The target is the C-terminal domain of rat glutathione S-transferase alpha-4, a detoxification enzyme. The site is a largely helical surface, bordered by loops, where hydrophobic side chains lie among acidic and amide groups.

Target sequence: DLKERVRIDMYADGTQDLMMMIIGAPFKAPQEKEESLALAVKRAKNRYFPVFEKILKDHGEAFLVGNQLSWADIQLLEAILMVEEVSAPVLSDFPLLQAFKTRISNIPTIKKFLQPGSQRKPPP

The binder is a nanobody that starts from this sequence: QLQLVESGGGLVQAGGSLRLSCTASGSGYNMGWFRQGPGKEREFVAYIFLFGGTTYYADSVKGRFTISRDNAKNTLYLQMNSLKSEDTAVYYCAATKPFTTKPDVWGKGTRVTVSS

Structure prediction before any mutation:
Amino acid sequence: DLKERVRIDMYADGTQDLMMMIIGAPFKAPQEKEESLALAVKRAKNRYFPVFEKILKDHGEAFLVGNQLSWADIQLLEAILMVEEVSAPVLSDFPLLQAFKTRISNIPTIKKFLQPGSQRKPPP
Amino acid sequence: QLQLVESGGGLVQAGGSLRLSCTASGSGYNMGWFRQGPGKEREFVAYIFLFGGTTYYADSVKGRFTISRDNAKNTLYLQMNSLKSEDTAVYYCAATKPFTTKPDVWGKGTRVTVSS
């Protein structure tokens, strides 16, 4: 559905700045790294998560768009989990996002990518 | 066990183009390009998410660089156009488990030198 596709793209784009701040931060100078991560957490809590909490409340369904999983849900889940990796107590004021996180994380195809045991190696 | 092998680096004149490739030995990862210039910290360049294929770019390369992937070949690409001397760096391919922030695996890098 074209209208749903446009809405899905809008929600996914809404997290772009947040994700870029988090992706880039580990590679900045130490003070810039801390400032960038602090700003990302602040924007998530004060700007992005309140908007998505309201969207979930107003929509009243399990997913951001329609009644089935879309890219918007996956992008929001990634943004949430990336922010939580930086600051664990980030969803305390967002009960619908907490429920959303649990719900989407338990979808079988997504759940397998969340399982522990990944191996990480530093560059040579 | 995942291995990443970059290729396509080289010497190029300012204003020119290069295409980098990164062949992965497996799938199921978000993928990105990072670079480290002389005397600088490694920095983010471009990123492509496994789910949805959404792409992100550092401000310094927006409009000039394009990241893409061929999932059938497990290959990540970085098309670099309108190259500047500031783009001189070793470029690294990185793979990250979905929903996490830190790369799990890095390639050994491919050098790009942009001359005036």
């Amino acid at each position: 559905d074209l209208k749903e596709r446009v809405r899905i793209d809008m929600y996914a784009d809404g997290t772009q700045d947040l994700m870029m701040m988090i992706i880039g931060a580990p590679f900045k100078a130490p003070q810039e790294k801390e400032e960038s991560l602090a700003l990302a957490v602040k924007r998530a809590k004060n700007r992005y998560f309140p908007v998505f909490e309201k969207i979930l409340k107003d929509h009243g369904e399990a997913f951001l768009v329609g009644n089935q999983l879309s890219w918007a849900d996956i992008q929001l889940l990634e943004a949430i989990l990336m922010v939580e990796e930086v600051s664990a107590p980030v969803l305390s004021d967002f009960p619908l996002l907490q429920a959303f996180k649990t719900r989407i994380s338990n979808i079988p195809t997504i759940k397998k990518f969340l399982q522990p045991g990944s191996q990480r190696k530093p560059p040579p | 066990q995942l291995q990443l092998v970059e290729s396509g680096g080289g010497l190029v004149q300012a204003g020119g183009s290069l295409r980098l490739s990164c062949t992965a030995s497996g799938s199921g990862y978000n993928m990105g390009w990072f670079r480290q210039g002389p005397g600088k910290e490694r920095e983010f360049v471009a990123y492509i998410f496994l789910f949805g294929g959404t792409t992100y770019y550092a401000d310094s390369v927006k409009g000039r660089f394009t990241i893409s992937r061929d999932n059938a070949k497990n290959t990540l690409y970085l098309q670099m156009n309108s190259l500047k001397s500031e783009d001189t760096a070793v470029y690294y391919c990185a793979a990250t488990k979905p929903f996490t922030t830190k790369p799990d695996v890095w390639g050994k890098g491919t050098r790009v030198t942009v001359s005036s």

A structure prediction model supplies every structure and judges every change in binding, so nothing here is a laboratory measurement. Residues are numbered sequentially along each chain, not by an antibody scheme.

In the starting model, the binder's Phe99 sits among target Ile74, Leu77, Leu81, Ile110, Phe113 and Leu114, while its Tyr47, Phe49 and Tyr56 line the target helix carrying Gln16 and Ile23. Each candidate is made from the best design so far, the baseline, and compared with it.

P98L is favored by the calculation. Both proline and leucine at this CDR3 position rest against target Phe113, but the nanobody shifts. Its Tyr47 and Phe49 gain contact with target Met20, and Phe49 also reaches Gln16, while other contacts lapse, including that of binder Leu50 with Phe113. Releasing proline's backbone constraint may allow a better overall seating. This candidate becomes the baseline.

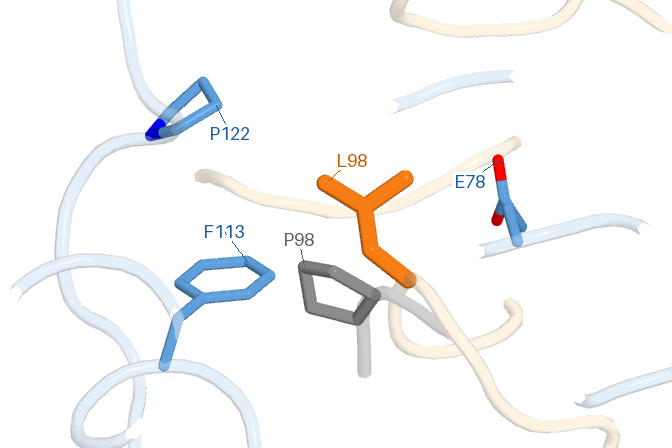
P98L is shown with the old side chain in gray, the new one in orange, and target Glu78, Phe113 and Pro122 in blue. These views use one predicted model apiece and draw its polar contacts as dashes; some don't hold up in repeat predictions, and the text doesn't count them.

With Y29D/T54K/Y56D, predicted affinity falls sharply. Binder Lys54 forms a salt bridge with target Asp17, but the hydrogen bonds from Thr54 to target Gln16 and from Tyr56 to Asp17 disappear, as does the packing of Tyr29 on target Gln119. Placing Asp56 beside an acidic patch is a plausible cost, though the three mutations cannot be separated.

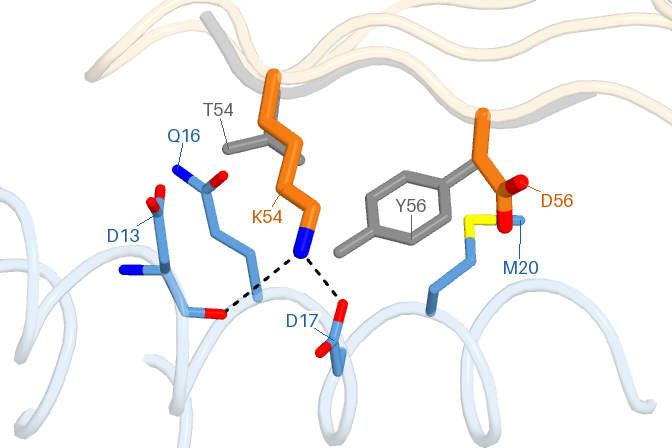
Y56D and T54K are shown with target Asp13, Gln16, Asp17 and Met20.

Y56R reduces predicted binding. Arginine keeps the contact with target Met20, forms salt bridges with Asp13 and Asp17, and hydrogen bonds to the Asp13 backbone. However, tyrosine's packing against Gln16 and Asp17 is lost, and binder Phe49 leaves target Ile23. Exposed charge pairs compete with water and may not repay the lost fit.

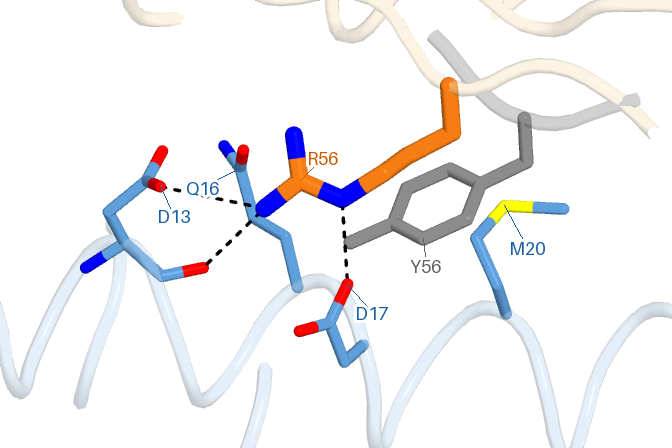
Y56R appears beside target Asp13, Gln16, Asp17 and Met20.

T100F is inferior by the score. The threonine only grazes target Met82 and Glu85, whereas phenylalanine lies against Leu114 and Pro116. The binder moves and gains contacts elsewhere too, so the contacts alone do not explain the decline.

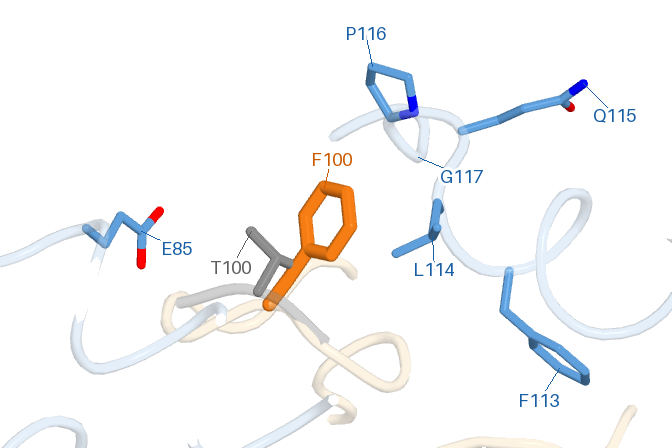
T100F is drawn with nearby target residues, including Glu85, Leu114 and Pro116.

Y29Q/L98I leaves predicted binding essentially unchanged. Isoleucine meets target Phe113 as leucine does, and binder position 29 trades target Gln119 for Arg120. Either aliphatic side chain appears adequate at position 98, and the baseline stays.

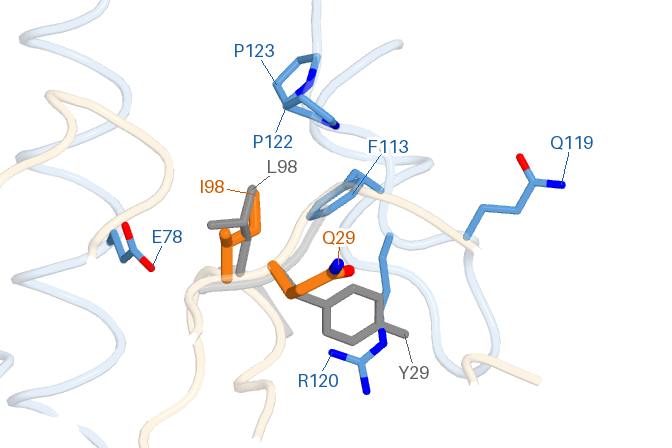
L98I and Y29Q are shown near target Phe113, Gln119 and Arg120.

G52V makes the modelled interaction much weaker. Valine presses against target Trp71 and Gln75, which glycine scarcely reaches. The added bulk may crowd this spot, or the binder's CDR2 loop may need a backbone conformation that glycine adopts more easily.

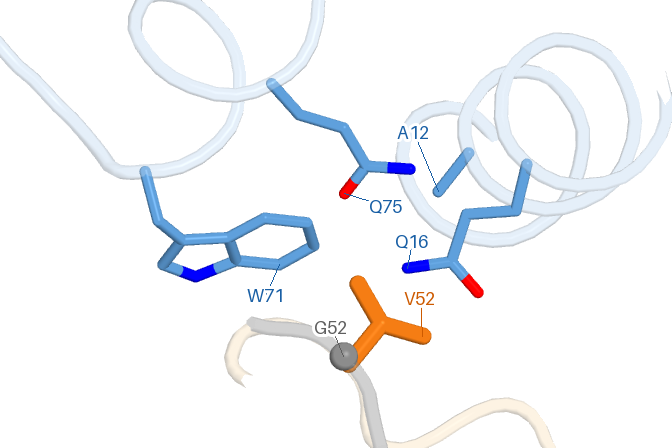
G52V is shown among target Ala12, Gln16, Trp71 and Gln75.

Y47L/F51W/K97G is strongly disfavored by the calculation, which finds no reliable placement for the binder. In the baseline, binder Tyr47 covers target Met20 and Ile23, Phe51 meets target Trp71, Ile74 and Pro122, and Lys97 hydrogen bonds to the backbone of target Ser118. Three areas change at once, and the responsible mutation cannot be identified.

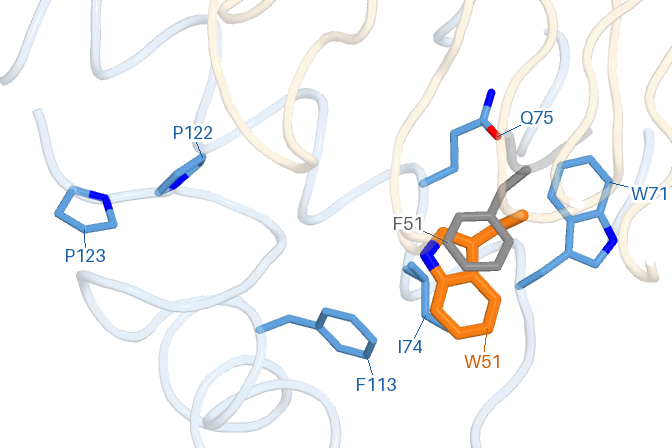
F51W is drawn with target neighbors including Trp71, Ile74 and Pro122.

With Y56R/T101S, predicted affinity rises. Binder Arg56 again pairs with target Asp13 and Asp17. Ser101 preserves threonine's hydrogen bond to target Glu85 and its contact with Met82, while touching Ile23 in place of Ile22. Since Y56R alone is disfavored on the same baseline, T101S makes the difference, perhaps by keeping the hydroxyl with less bulk. Whether serine would help without arginine is untested. Both mutations enter the baseline.

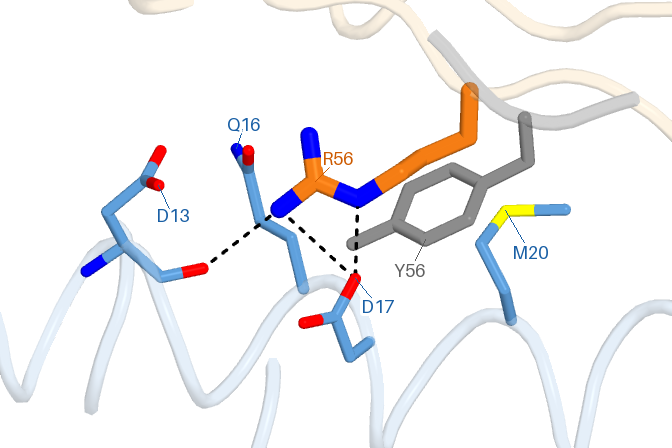
Y56R is shown facing target Asp13, Gln16, Asp17 and Met20.

R56E/K97E greatly reduces predicted binding. Binder Glu56 still touches target Met20, but the salt bridges are gone and its negative charge lies close to Asp17. Binder residue 97 makes only glancing contact before and after, so repulsion at position 56 is the likelier cause.

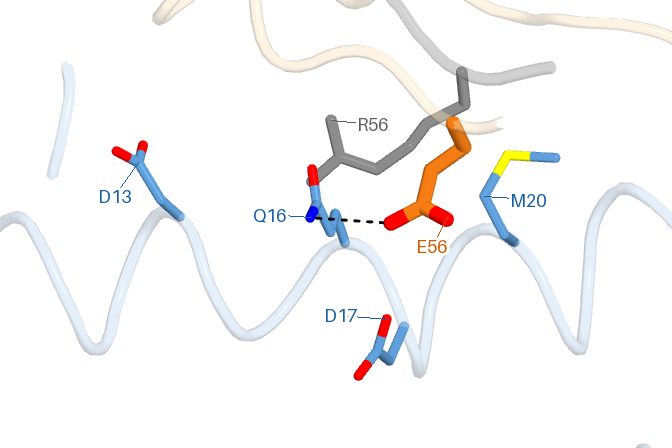
R56E appears with target Asp13, Gln16, Asp17 and Met20.

Y47V/R56T is far inferior by the score, and the complex cannot be modelled with confidence. The mutations remove a ring that covers target Met20 and Ile23 and a charge that pairs with Asp13 and Asp17. Two short, branched side chains probably cannot reach this helix as well.

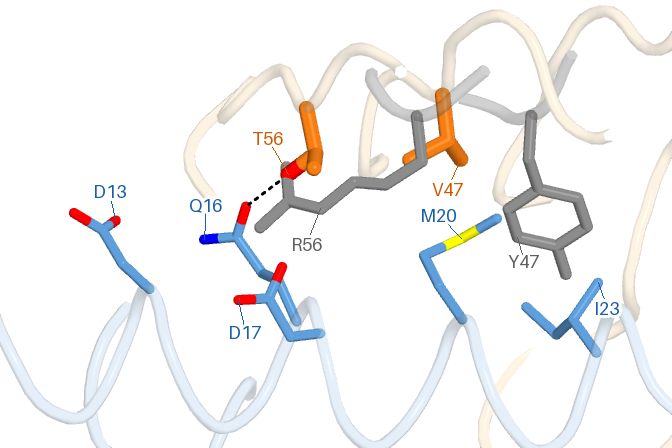
R56T and Y47V are shown along target Asp13, Asp17, Met20 and Ile23.

G28T/S101N weakens the modelled interaction considerably. Binder Asn101 still hydrogen bonds to target Glu85 but loses Met82, and Thr28 finds no stable partner. The nanobody shifts, separating its Arg56 from target Asp13 and its Phe49 from target Ile23. Preserving a hydrogen bond seems insufficient when the surrounding fit changes.

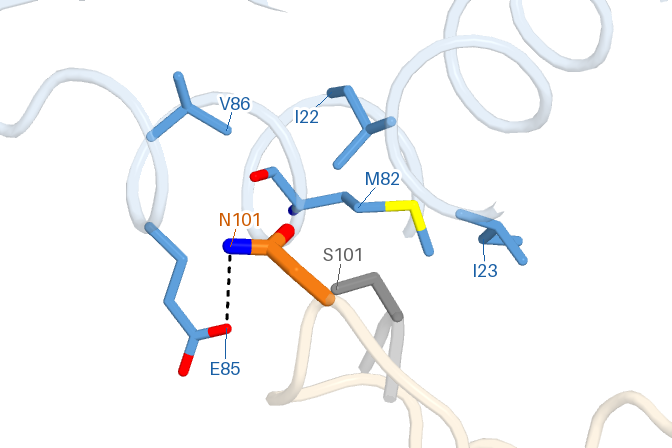
S101N is drawn among target Ile22, Ile23, Met82 and Glu85.

For G28R/R56S, predicted affinity falls. Binder Arg28 gains packing against target Phe113, while Ser56 retains target Met20 but none of arginine's polar links to Asp13 and Asp17. Their loss probably outweighs the added contact.

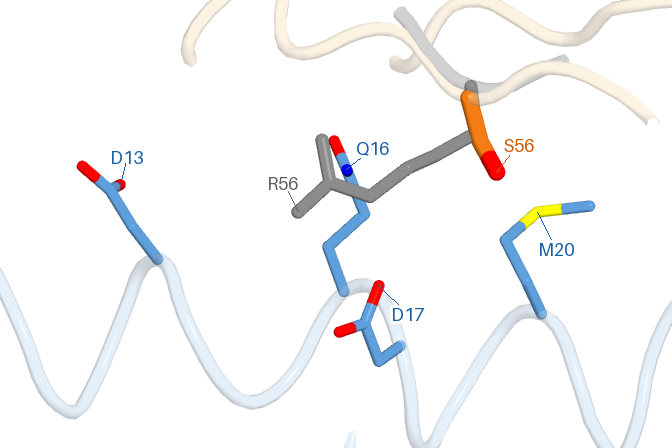
R56S is shown beside target Asp13, Gln16, Asp17 and Met20.

The calculation strongly disfavors G28F/Y29F. Binder Phe28 hardly engages the target, while Phe29 settles against target Phe113 and Gln119, making more contact than tyrosine does. The binder is displaced, however, and its Arg56 loses the salt bridge to target Asp13 as its Ser101 leaves target Ile23. Packing at this edge may pull the rest out of register.

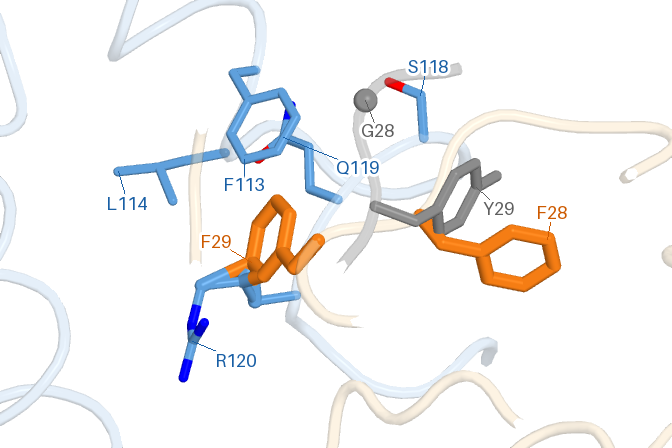
Y29F and G28F appear near target Phe113, Ser118 and Gln119.

After G26A, predicted binding is about the same. Neither glycine nor alanine makes lasting contact with the target, consistent with a position outside the interface. The mutation is not carried forward.

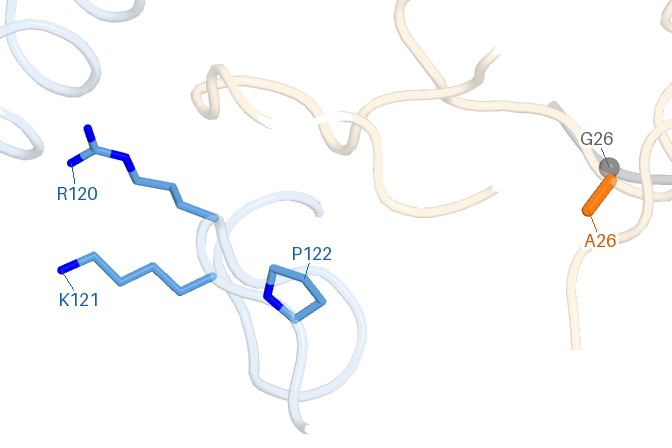
G26A is shown with target Arg120, Lys121 and Pro122.

N30E/G52W/S101H lowers predicted affinity steeply and yields no dependable binding geometry. Each mutation has a possible cost. Glutamate puts a negative charge where binder Asn30 hydrogen bonds to target Glu78, tryptophan adds bulk where valine is already disfavored, and histidine replaces the small hydroxyl partner of target Glu85. Their shares are unknown.

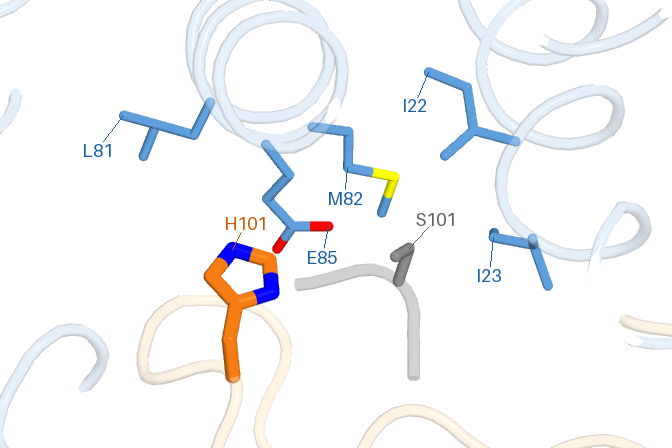
S101H, laid onto the earlier design's pose, is shown with target Ile22, Met82 and Glu85.

F51S/R56Y/F99L is heavily disfavored by the calculation, again without a trustworthy pose. It removes the ring lying against target Trp71 and Ile74, the charge facing Asp13 and Asp17, and the ring in the hydrophobic pocket around Leu77 and Ile110. Lost hydrophobic burial is a reasonable explanation, but no single mutation is isolated.

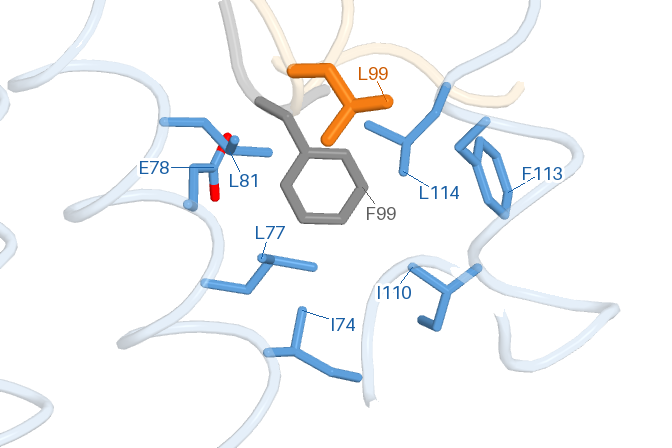
F99L, laid onto the earlier design's pose, is shown with target Ile74, Leu77, Leu81, Ile110 and Phe113.

With S101F, the modelled interaction gets much weaker. Phenylalanine contacts target Leu81, Met82 and Glu85 but cannot supply serine's hydrogen bond to the carboxylate. The binder moves, and its Phe49 parts from target Ile23. Both the extra size and the missing hydroxyl probably matter.

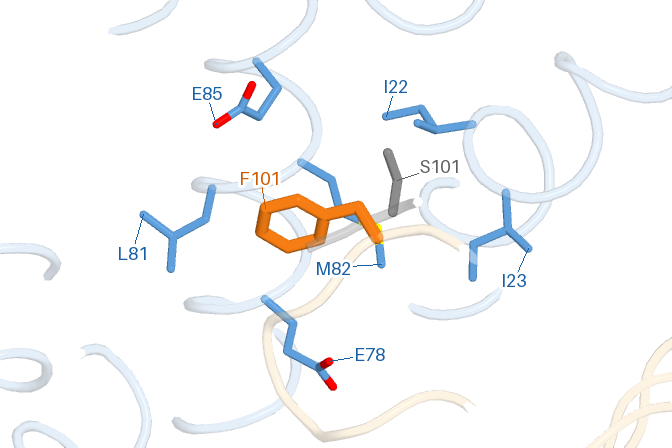
S101F is drawn among target Ile23, Leu81, Met82 and Glu85.

F51V/T54G/T100F improves predicted binding. Binder Val51 keeps the contacts with target Trp71 and Ile74, adds Gln75, and forms backbone hydrogen bonds with Gln16 and Gln75. Gly54 gives up threonine's hydrogen bond to target Gln16, and Phe100 only brushes the target. Smaller side chains may let the CDR2 backbone approach more closely, though credit cannot be assigned, and T100F alone is disfavored on an earlier baseline. All three mutations are carried forward.

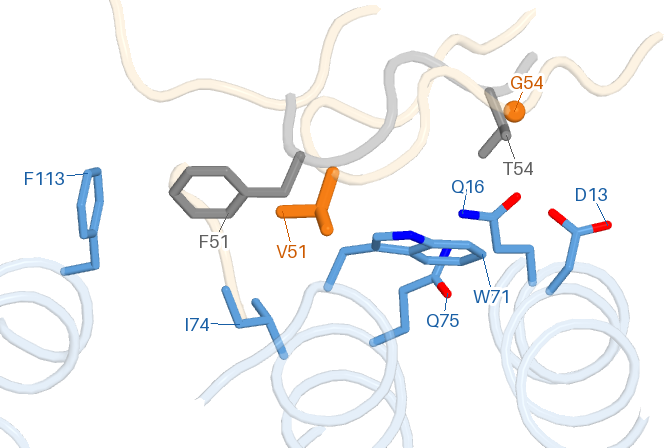
F51V and T54G are shown near target Gln16, Trp71, Ile74 and Gln75.

R56K/F99L is markedly inferior by the score. Binder Lys56 maintains arginine's contacts and forms salt bridges with both target Asp13 and Asp17. Leu99 keeps the backbone hydrogen bond to target Glu78 but no longer reaches Ile74, Leu81 or Ile110, and binder Phe49 loses target Ile23. An underfilled pocket is the more likely cause, although F99L is not tested alone.

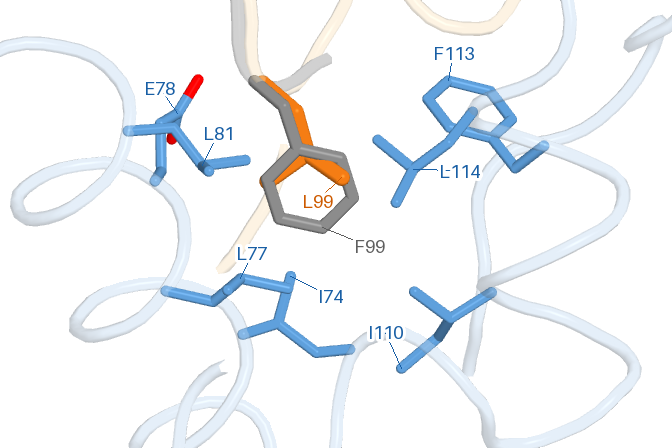
F99L appears among target Ile74, Leu77, Glu78, Leu81, Ile110 and Phe113.

The best design carries F51V/T54G/Y56R/P98L/T100F/T101S. Its interface is modelled with confidence, and its predicted binding is greatly improved over the start.

Final sequence: QLQLVESGGGLVQAGGSLRLSCTASGSGYNMGWFRQGPGKEREFVAYIFLVGGGTRYADSVKGRFTISRDNAKNTLYLQMNSLKSEDTAVYYCAATKLFFSKPDVWGKGTRVTVSS

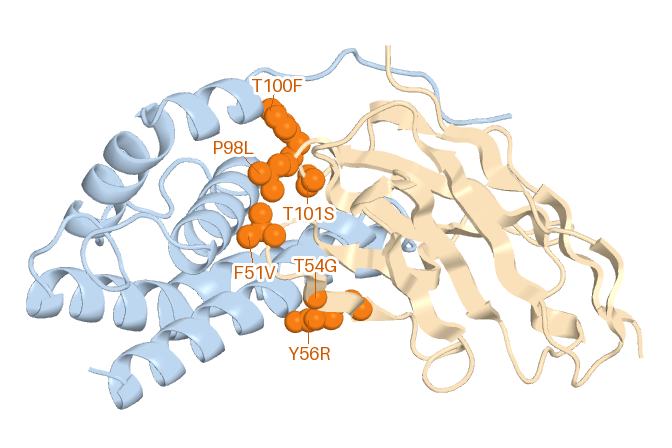
The whole final complex is shown with the target in pale blue, the binder in pale orange, and side chains that differ from the start as orange spheres.

Against this target, the predictions favor a binder that fills the hydrophobic pocket between target Ile74, Leu81 and Ile110 with Phe99, and sets leucine or isoleucine at position 98 against target Phe113. The binder's aromatic Tyr47 and Phe49 cover target Met20 and Ile23, while its Phe34 and Trp106 meet target Phe27, though their individual contributions are untested.

Around this core, the favored polar partners are a small hydroxyl at binder position 101 for target Glu85 and the retained Asn30 for target Glu78. Arg56 suits the patch at target Asp13 and Asp17 when accompanied by Ser101. A compact CDR2 with Val51, Gly52 and Gly54 places its backbone against target Gln16 and Gln75.

The predictions argue against bulk at binder positions 52 and 101 and, on the evidence of combined mutations, against acidic or short side chains at 56, a smaller residue at 99, and larger residues at 28. They favor a close fit across the whole site over extra contacts or salt bridges that unsettle it.